# Substitutions in a minibinder against a Spirochaetales stress responsive protein

The starting design was a 72-residue minibinder that laid its first and third helices against a largely helical surface of a stress responsive protein from Spirochaetales. All structures and binding outcomes described here were computed rather than measured.

Target sequence: MISHNVFFELKNDSEEAVSKLISECHKYLKPIEGIIYFIAGSMHEEHDRDVNVRDYHVATHVTFRNQEAHDKYQIHPLHNEFAERNKDNWKSVRVFDWLPDYNC

Starting binder sequence: SRYRRSEIRDAYEAMRDSAEDYATPDERAEMERLASLALRKLDEGDADAAERYMKQLMRLYARILDRAEERN

Structure prediction before any mutation:
């Protein structure tokens, strides 16, 4: 199982632009096959401890069953359309991939 | 080619299933027609035409979902 987390910092960070990117995630990313769990949302501004990363506007979390599902997602036509439509407003994109532990 | 046959089929199925509750019968038929045209052009070796049909399919899909979103 792979946890794939992406944090988008936007050039235009208006509420409208944030809502639009979240809607685009639901339209173009969520329907892709092989996803166990999908959620997208905005940065929680009330959490402002020194360890909180706050220099982003939208996050996506995607859980994949395995490497093959992740690899197919990355080259999926809907994923490519998502990137083509939205990349001009991305100031930075940071990806955190990690392996969930089944031993609990 | 930009897309393999399996990628076109997988993308069509994802869009079809996601739009199922919102698409009209005519829109469902047009989605299927565009996907079939993309596959046929790919089989003929015309990758540019296959990609153009896939873009048309994705535009129709976006239109269906945008309409559903506006009603909510």
């Amino acid at each position: 199982m792979i946890s794939h987390n992406v944090f988008f910092e936007l050039k235009n960070d208006s509420e409208e632009a944030v809502s639009k990117l979240i809607s685009e995630c639901h339209k173009y990313l969520k329907p892709i096959e092989g996803i166990i769990y999908f959620i997208a949302g905005s940065m929680h501004e009330e959490h402002d401890r020194d360890v909180n990363v706050r220099d982003y506007h939208v996050a996506t979390h995607v859980t994949f069953r395995n490497q093959e599902a992740h690899d197919k997602y990355q080259i999926h036509p809907l994923h490519n359309e998502f990137a083509e439509r939205n990349k001009d407003n991305w100031k930075s994109v940071r990806v955190f991939d990690w392996l969930p532990d089944y031993n609990c | 080619s930009r897309y393999r046959r399996s990628e076109i089929r997988d993308a069509y199925e994802a869009m079809r299933d996601s739009a199922e509750d919102y698409a009209t019968p005519d829109e469902r038929a047009e989605m299927e027609r565009l996907a079939s045209l993309a596959l046929r052009k790919l089989d003929e070796g015309d990758a540019d035409a296959a990609e153009r049909y896939m873009k048309q399919l994705m535009r129709l899909y976006a239109r269906i979902l945008d309409r559903a979103e506006e009603r909510n």

Binder residues Y3, E7 and A11 gathered around target P77, M15 and M58 covered target L78, and A14 and S18 rested on P31 in a target loop. On helix 3, binder Y61, L65 and D66 engaged target K27, while binder K55 paired with target E81 and E84. This design was the first lead. Below, residues belong to the binder unless marked as the target's.

1. M15Q with K55N ranked far lower than the starting design. M15 had given target L78 a nonpolar partner, and K55 had formed salt bridges with target E81 and E84. The candidate could not be placed reliably, perhaps because neutral amides supply neither the hydrophobic surface nor the positive charge.

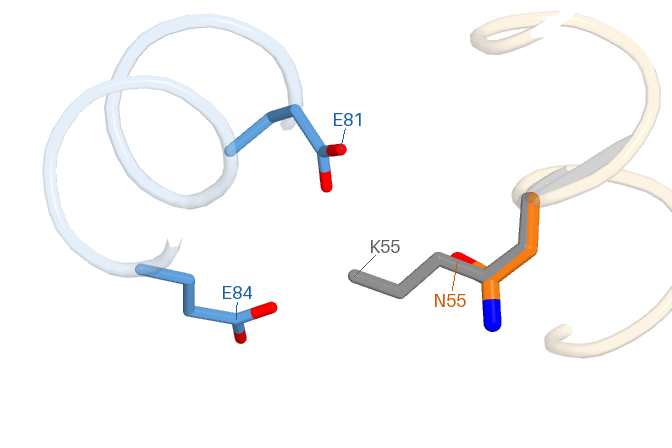
K55N is overlaid on the earlier pose near target E81 and E84, with the old side chain gray, the new one orange and target residues blue. Here and below, any dashes link polar atoms that lie close in one sampled model; some don't hold up in repeat predictions, and the text doesn't count them.

2. For Y3N with A11Y, predicted binding was much weaker. Y3, in the N-terminal loop, and A11, on helix 1, had both lain against target P77, and no dependable pose remained. Asparagine may have covered too little of the proline ring, or the new tyrosine may have crowded it.

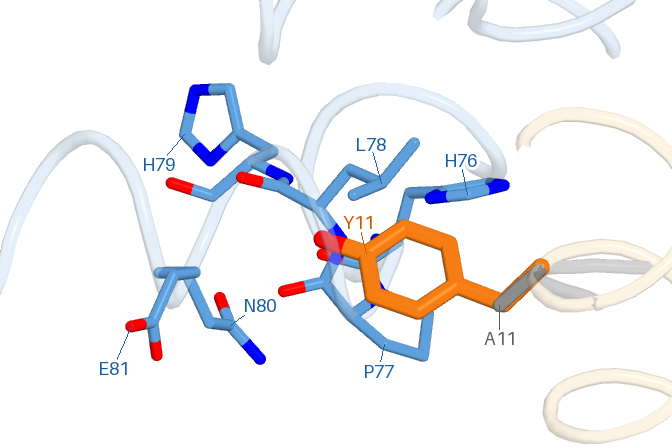
A11Y is overlaid on the earlier pose beside target H76 through E81.

3. E51V was predicted to be beneficial and became the current lead. Neither side chain at this helix 3 position kept a contact with the target. Elsewhere, M58 reached target P77 and R2 lost its salt bridge to target E84, changes that do not clearly explain the gain.

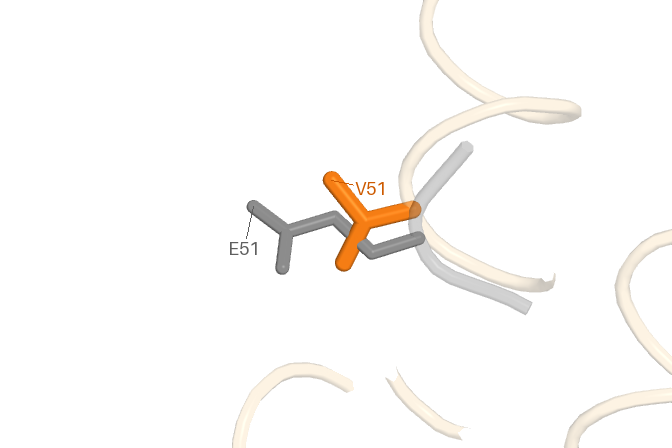
E51V is shown with no target residue close enough to draw.

4. Y3T with M58F ranked far worse than the current lead. Y3 had touched target P77, and M58 had stretched across target P77, L78 and E81. The new pose was uncertain. A rigid ring may not follow that surface as flexible methionine does, although losing Y3 could also account for the result.

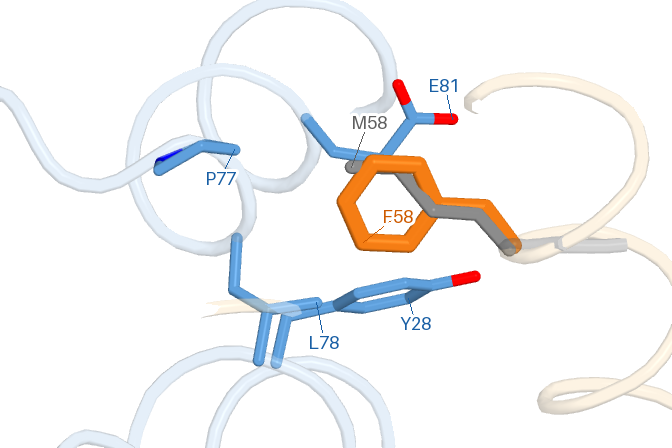
M58F is overlaid on the earlier pose among target Y28, P77, L78 and E81.

5. The predicted effect of E7D with M58K was strongly negative, and no trustworthy complex emerged. Aspartate shortened a side chain that had reached target P77. Lysine put a charge where methionine had met nonpolar target P77 and L78, a cost that nearby target E81 may have been unable to offset.

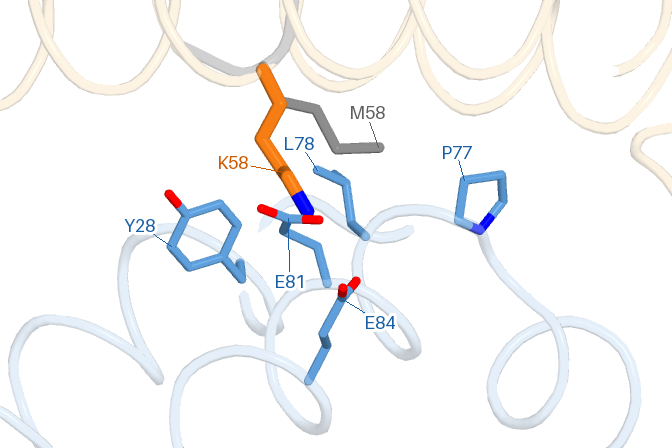
M58K is overlaid on the earlier pose near target P77, L78, E81 and E84.

6. M15H with L65F was predicted to be highly deleterious. M15 had contacted target L78, and L65 had lain along target K27. Both substitutions exchanged an aliphatic chain for a ring, possibly a poor steric match, but the placement was too uncertain to show new contacts.

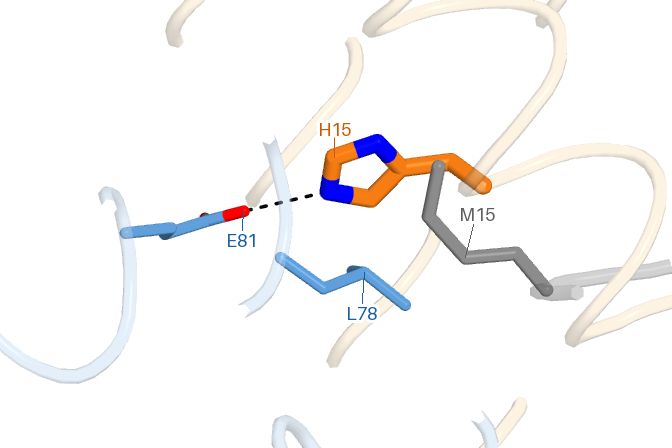
M15H is shown with target L78 and E81.

7. Combining M15N with A62I made predicted binding much weaker and left the pose unresolved. Short, polar asparagine probably covered target L78 less well than methionine. A62 had only grazed target K27 and Y28, and whether isoleucine fitted there could not be judged separately.

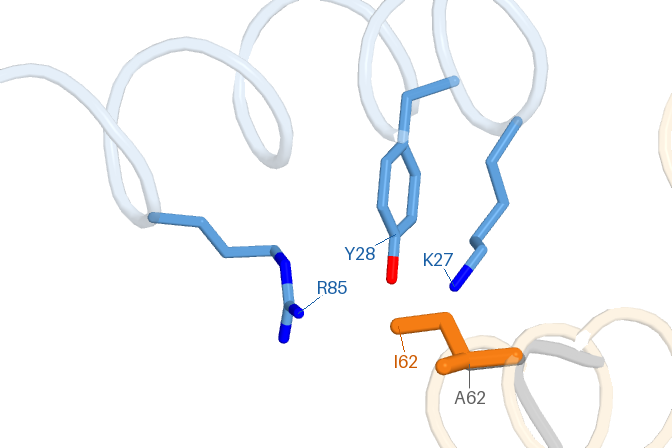
A62I is overlaid on the earlier pose near target K27, Y28 and R85.

8. S18Y with Y22D ranked higher, and both were carried forward. On helix 1, Y18 kept the contact with target P31 and added a hydrogen bond to the backbone of target H26. Position 22 made no lasting contact before or after, and M58 slipped off target P77. Aromatic rings stack well on proline, a plausible source of the gain, though neither substitution was tested alone.

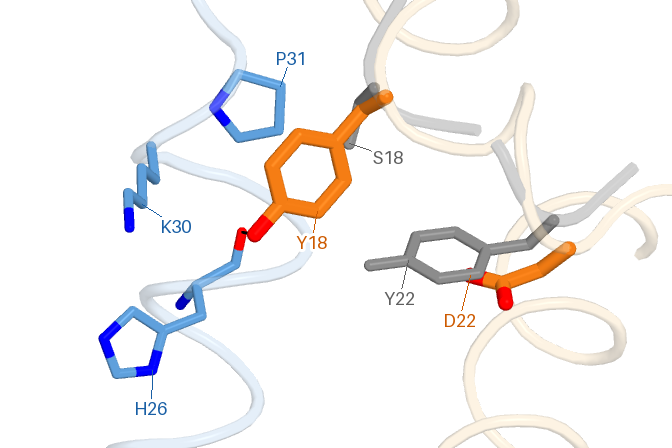
S18Y and Y22D are shown with target H26, K30 and P31.

9. E7I with L65Q ranked far lower than the current lead. The original residues had met target P77 and K27, respectively, and their replacements could not be positioned with confidence. Branched isoleucine may have fitted poorly beside the proline, or glutamine may have been a poorer cover for the lysine's hydrocarbon stem.

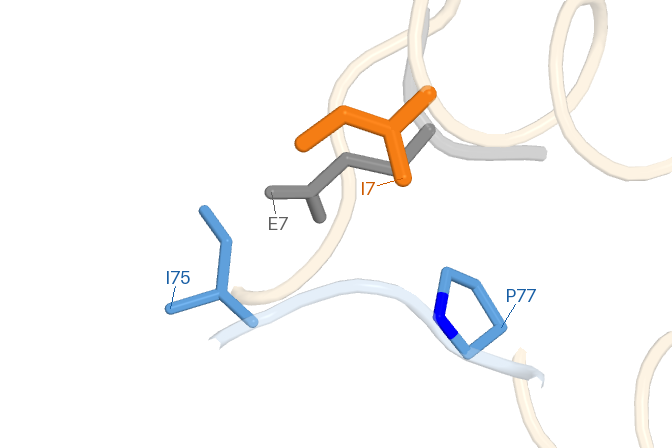
E7I is shown with target I75 and P77.

10. For E7Q with A62V, the predicted effect was positive, and the candidate became the current lead. Q7 stayed against target P77 and hydrogen-bonded to the backbone of target I75, consistent with an amide donating a hydrogen where glutamate cannot. V62 settled against target Y28, which alanine had only brushed. Either gain may have outweighed the loss of the bond between Y18 and target H26.

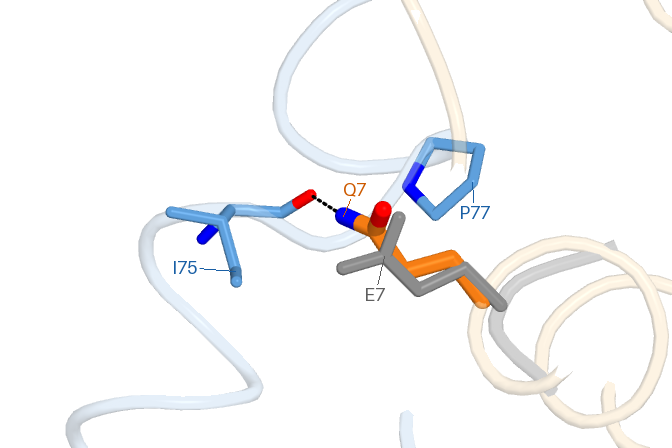
E7Q is shown with target I75 and P77.

11. With Y18R and Y61K, predicted binding was far weaker. Y18 had covered target K30 and P31, while Y61 had lain along target K27 and hydrogen-bonded to its backbone. No reliable arrangement was found, plausibly because two rings had given way to positive charges beside target lysines.

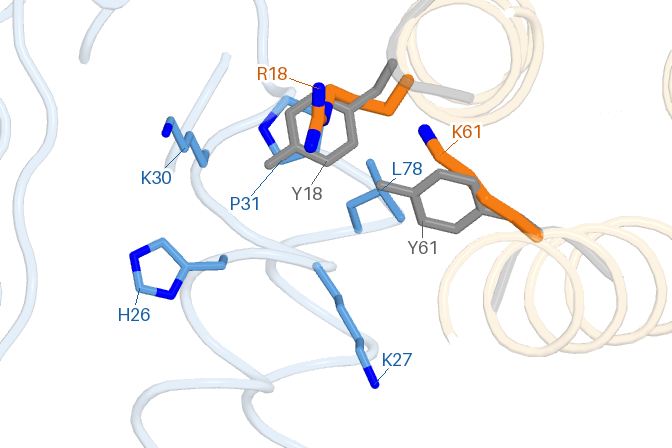
Y18R and Y61K are overlaid on the earlier pose near target H26, K27, K30 and P31.

12. Y3I with D66E ranked much worse. I3 failed to hold the tyrosine's contact with target P77, whereas E66 preserved the salt bridge to target K27. The contacts point toward position 3, but a penalty from the longer acidic side chain was not excluded.

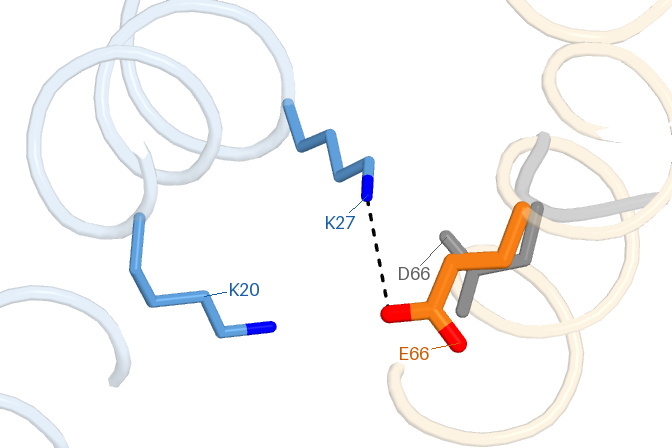
D66E is shown with target K20 and K27.

13. Y3R with E69R had a large negative predicted effect, and the binding mode was unclear. Y3R removed the ring from target P77. E69, initially hydrogen-bonded to target S23, by now only skimmed target S23 and K27, but an arginine there may have been repelled by the lysine.

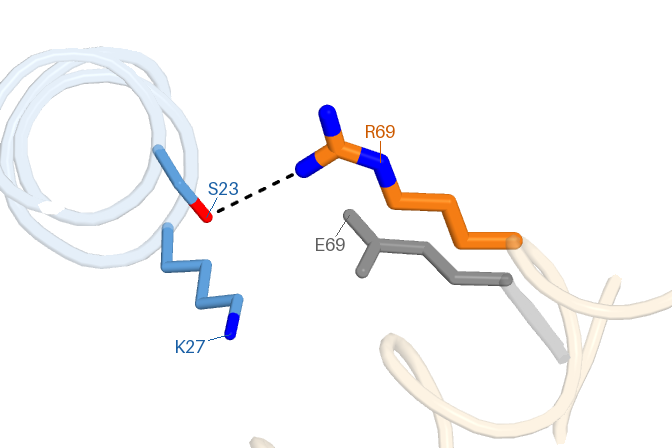
E69R is shown with target S23 and K27.

14. A50S was predicted to be about neutral and was not retained. Neither alanine nor serine at this helix 3 position engaged the target consistently, so the added hydroxyl probably had little to act on.

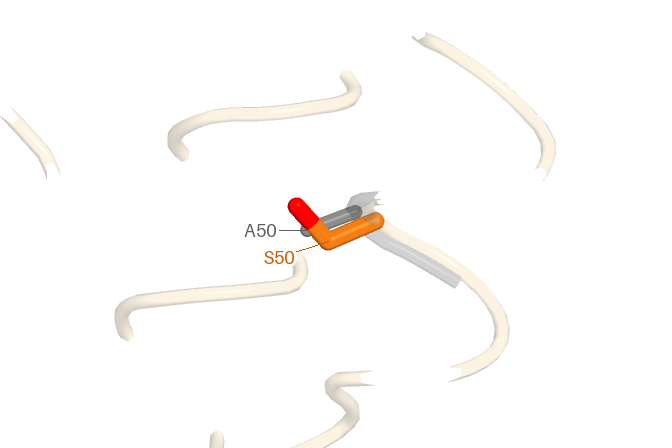
A50S is shown with no target residue close enough to draw.

15. A14V with L65A ranked far lower. V14 still met target P31 and A65 still met target K27, while M54 gained a contact with target P77 and Y61 with target L78. The contacts do not explain the drop.

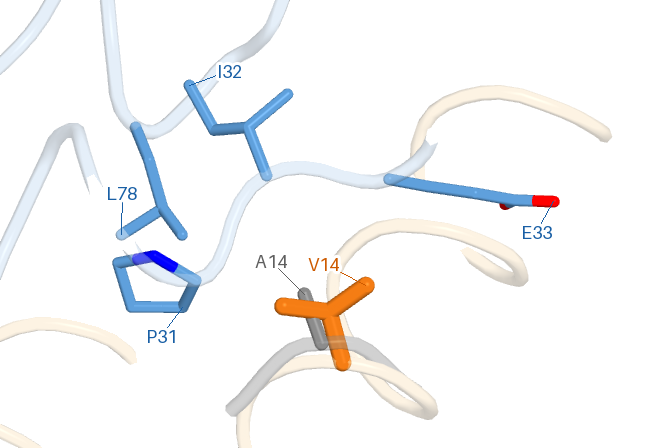
A14V is shown with target P31, I32, E33 and L78.

16. Y3M with Y18L was predicted to be strongly deleterious, and the candidate had no well-defined pose. Y3 had faced target P77, and Y18 had faced target K30 and P31. Both replacements were nonpolar, suggesting that hydrophobicity alone could not stand in for tyrosine at one or both sites.

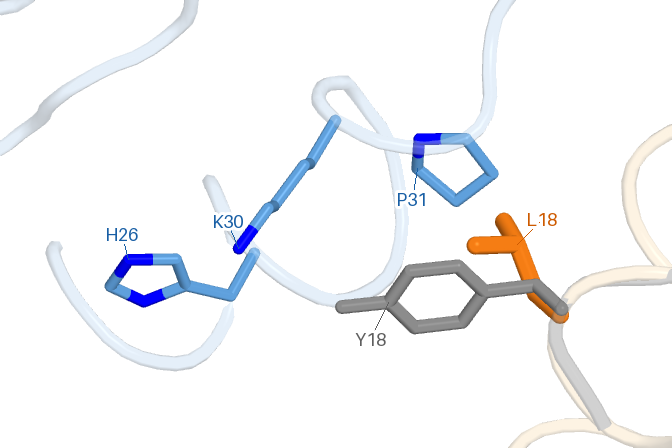
Y18L is overlaid on the earlier pose near target H26, K30 and P31.

17. D17N with M54L gave stronger predicted binding, and both entered the current lead. L54 sat against target P77, which methionine had scarcely reached, and Y3 gained a hydrogen bond to target N80. Position 17 had no persistent contact in either form. A closer fit around the proline may explain the gain, though removing the charge at 17 could also have contributed.

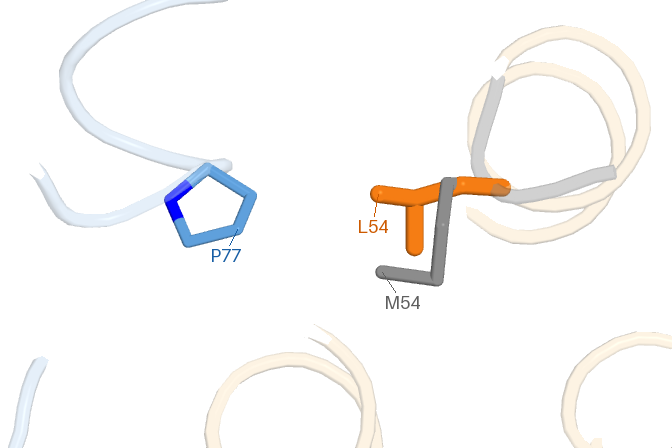
M54L is shown with target P77.

18. A14L with M58Y ranked far worse and could not be seated convincingly. A14 had adjoined target P31, and M58 had again spanned target P77, L78 and E81. Both replacements added bulk at existing contacts, so crowding was a reasonable explanation.

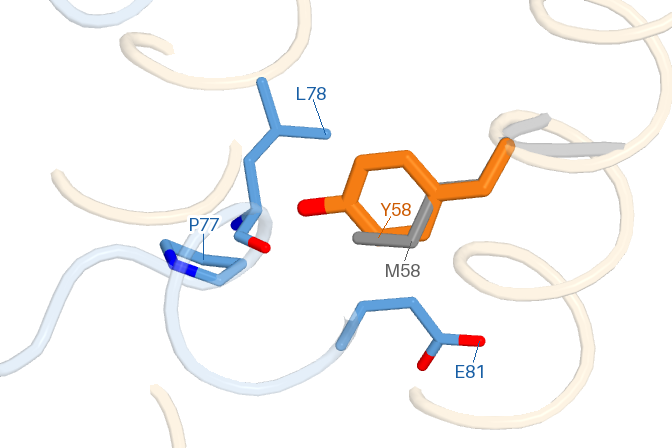
M58Y is overlaid on the earlier pose near target P77, L78 and E81.

19. For Y18F with L65I, predicted binding was much weaker. F18 stayed on target K30 and P31, and I65 on target K27. However, Y3 lost its bond to target N80, A14 left target P31, and D10 no longer sat near the like charge of target E33. The missing hydroxyl or the altered branching may have shifted the binder as a whole.

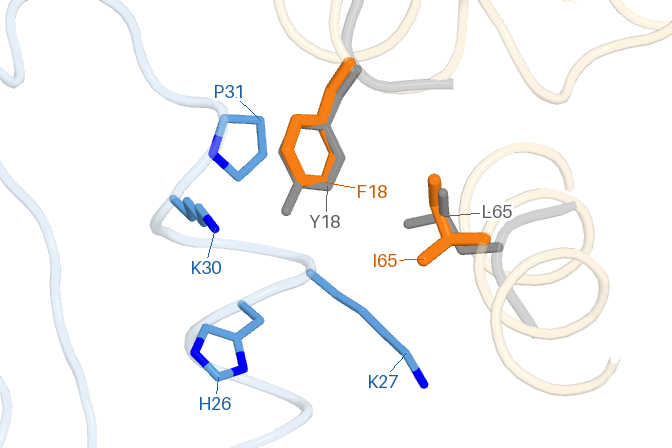
Y18F and L65I are shown with target H26, K27, K30 and P31.

Candidate 17 was the best design overall. It carried E7Q, D17N, S18Y, Y22D, E51V, M54L and A62V, ranked far higher than the start, and had a confidently predicted interface.

Final binder sequence: SRYRRSQIRDAYEAMRNYAEDDATPDERAEMERLASLALRKLDEGDADAAVRYLKQLMRLYVRILDRAEERN

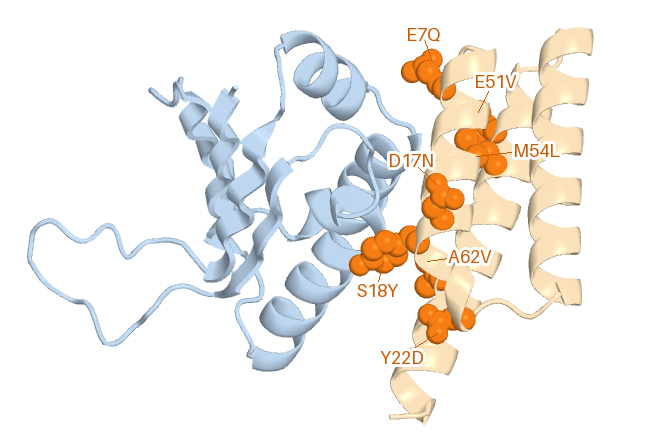
The whole final complex is shown with the target pale blue, the binder pale orange and the side chains that differ from the start as orange spheres.

The predictions favored a binder that enclosed target P77 and L78 with tyrosine at 3, glutamine at 7, alanine at 11, leucine at 54 and flexible methionines at 15 and 58. Y3 and Q7 also supplied hydrogen bonds to target N80 and the backbone of target I75. Small A14 and aromatic Y18 suited target P31, while Y61, V62 and L65 covered target K27 and Y28. Complementary charges completed the interface, with K55 facing target E81 and E84 and D66 facing target K27.

The changes to avoid are less certain individually, because every deleterious substitution came in a pair. The predictions disfavored candidates that replaced Y3, Y18, Y61 or L65, enlarged A11 or A14, made position 15 polar, or put a ring or a lysine at 58. They also disfavored those that neutralized K55 or brought positive charge toward target K27 and K30.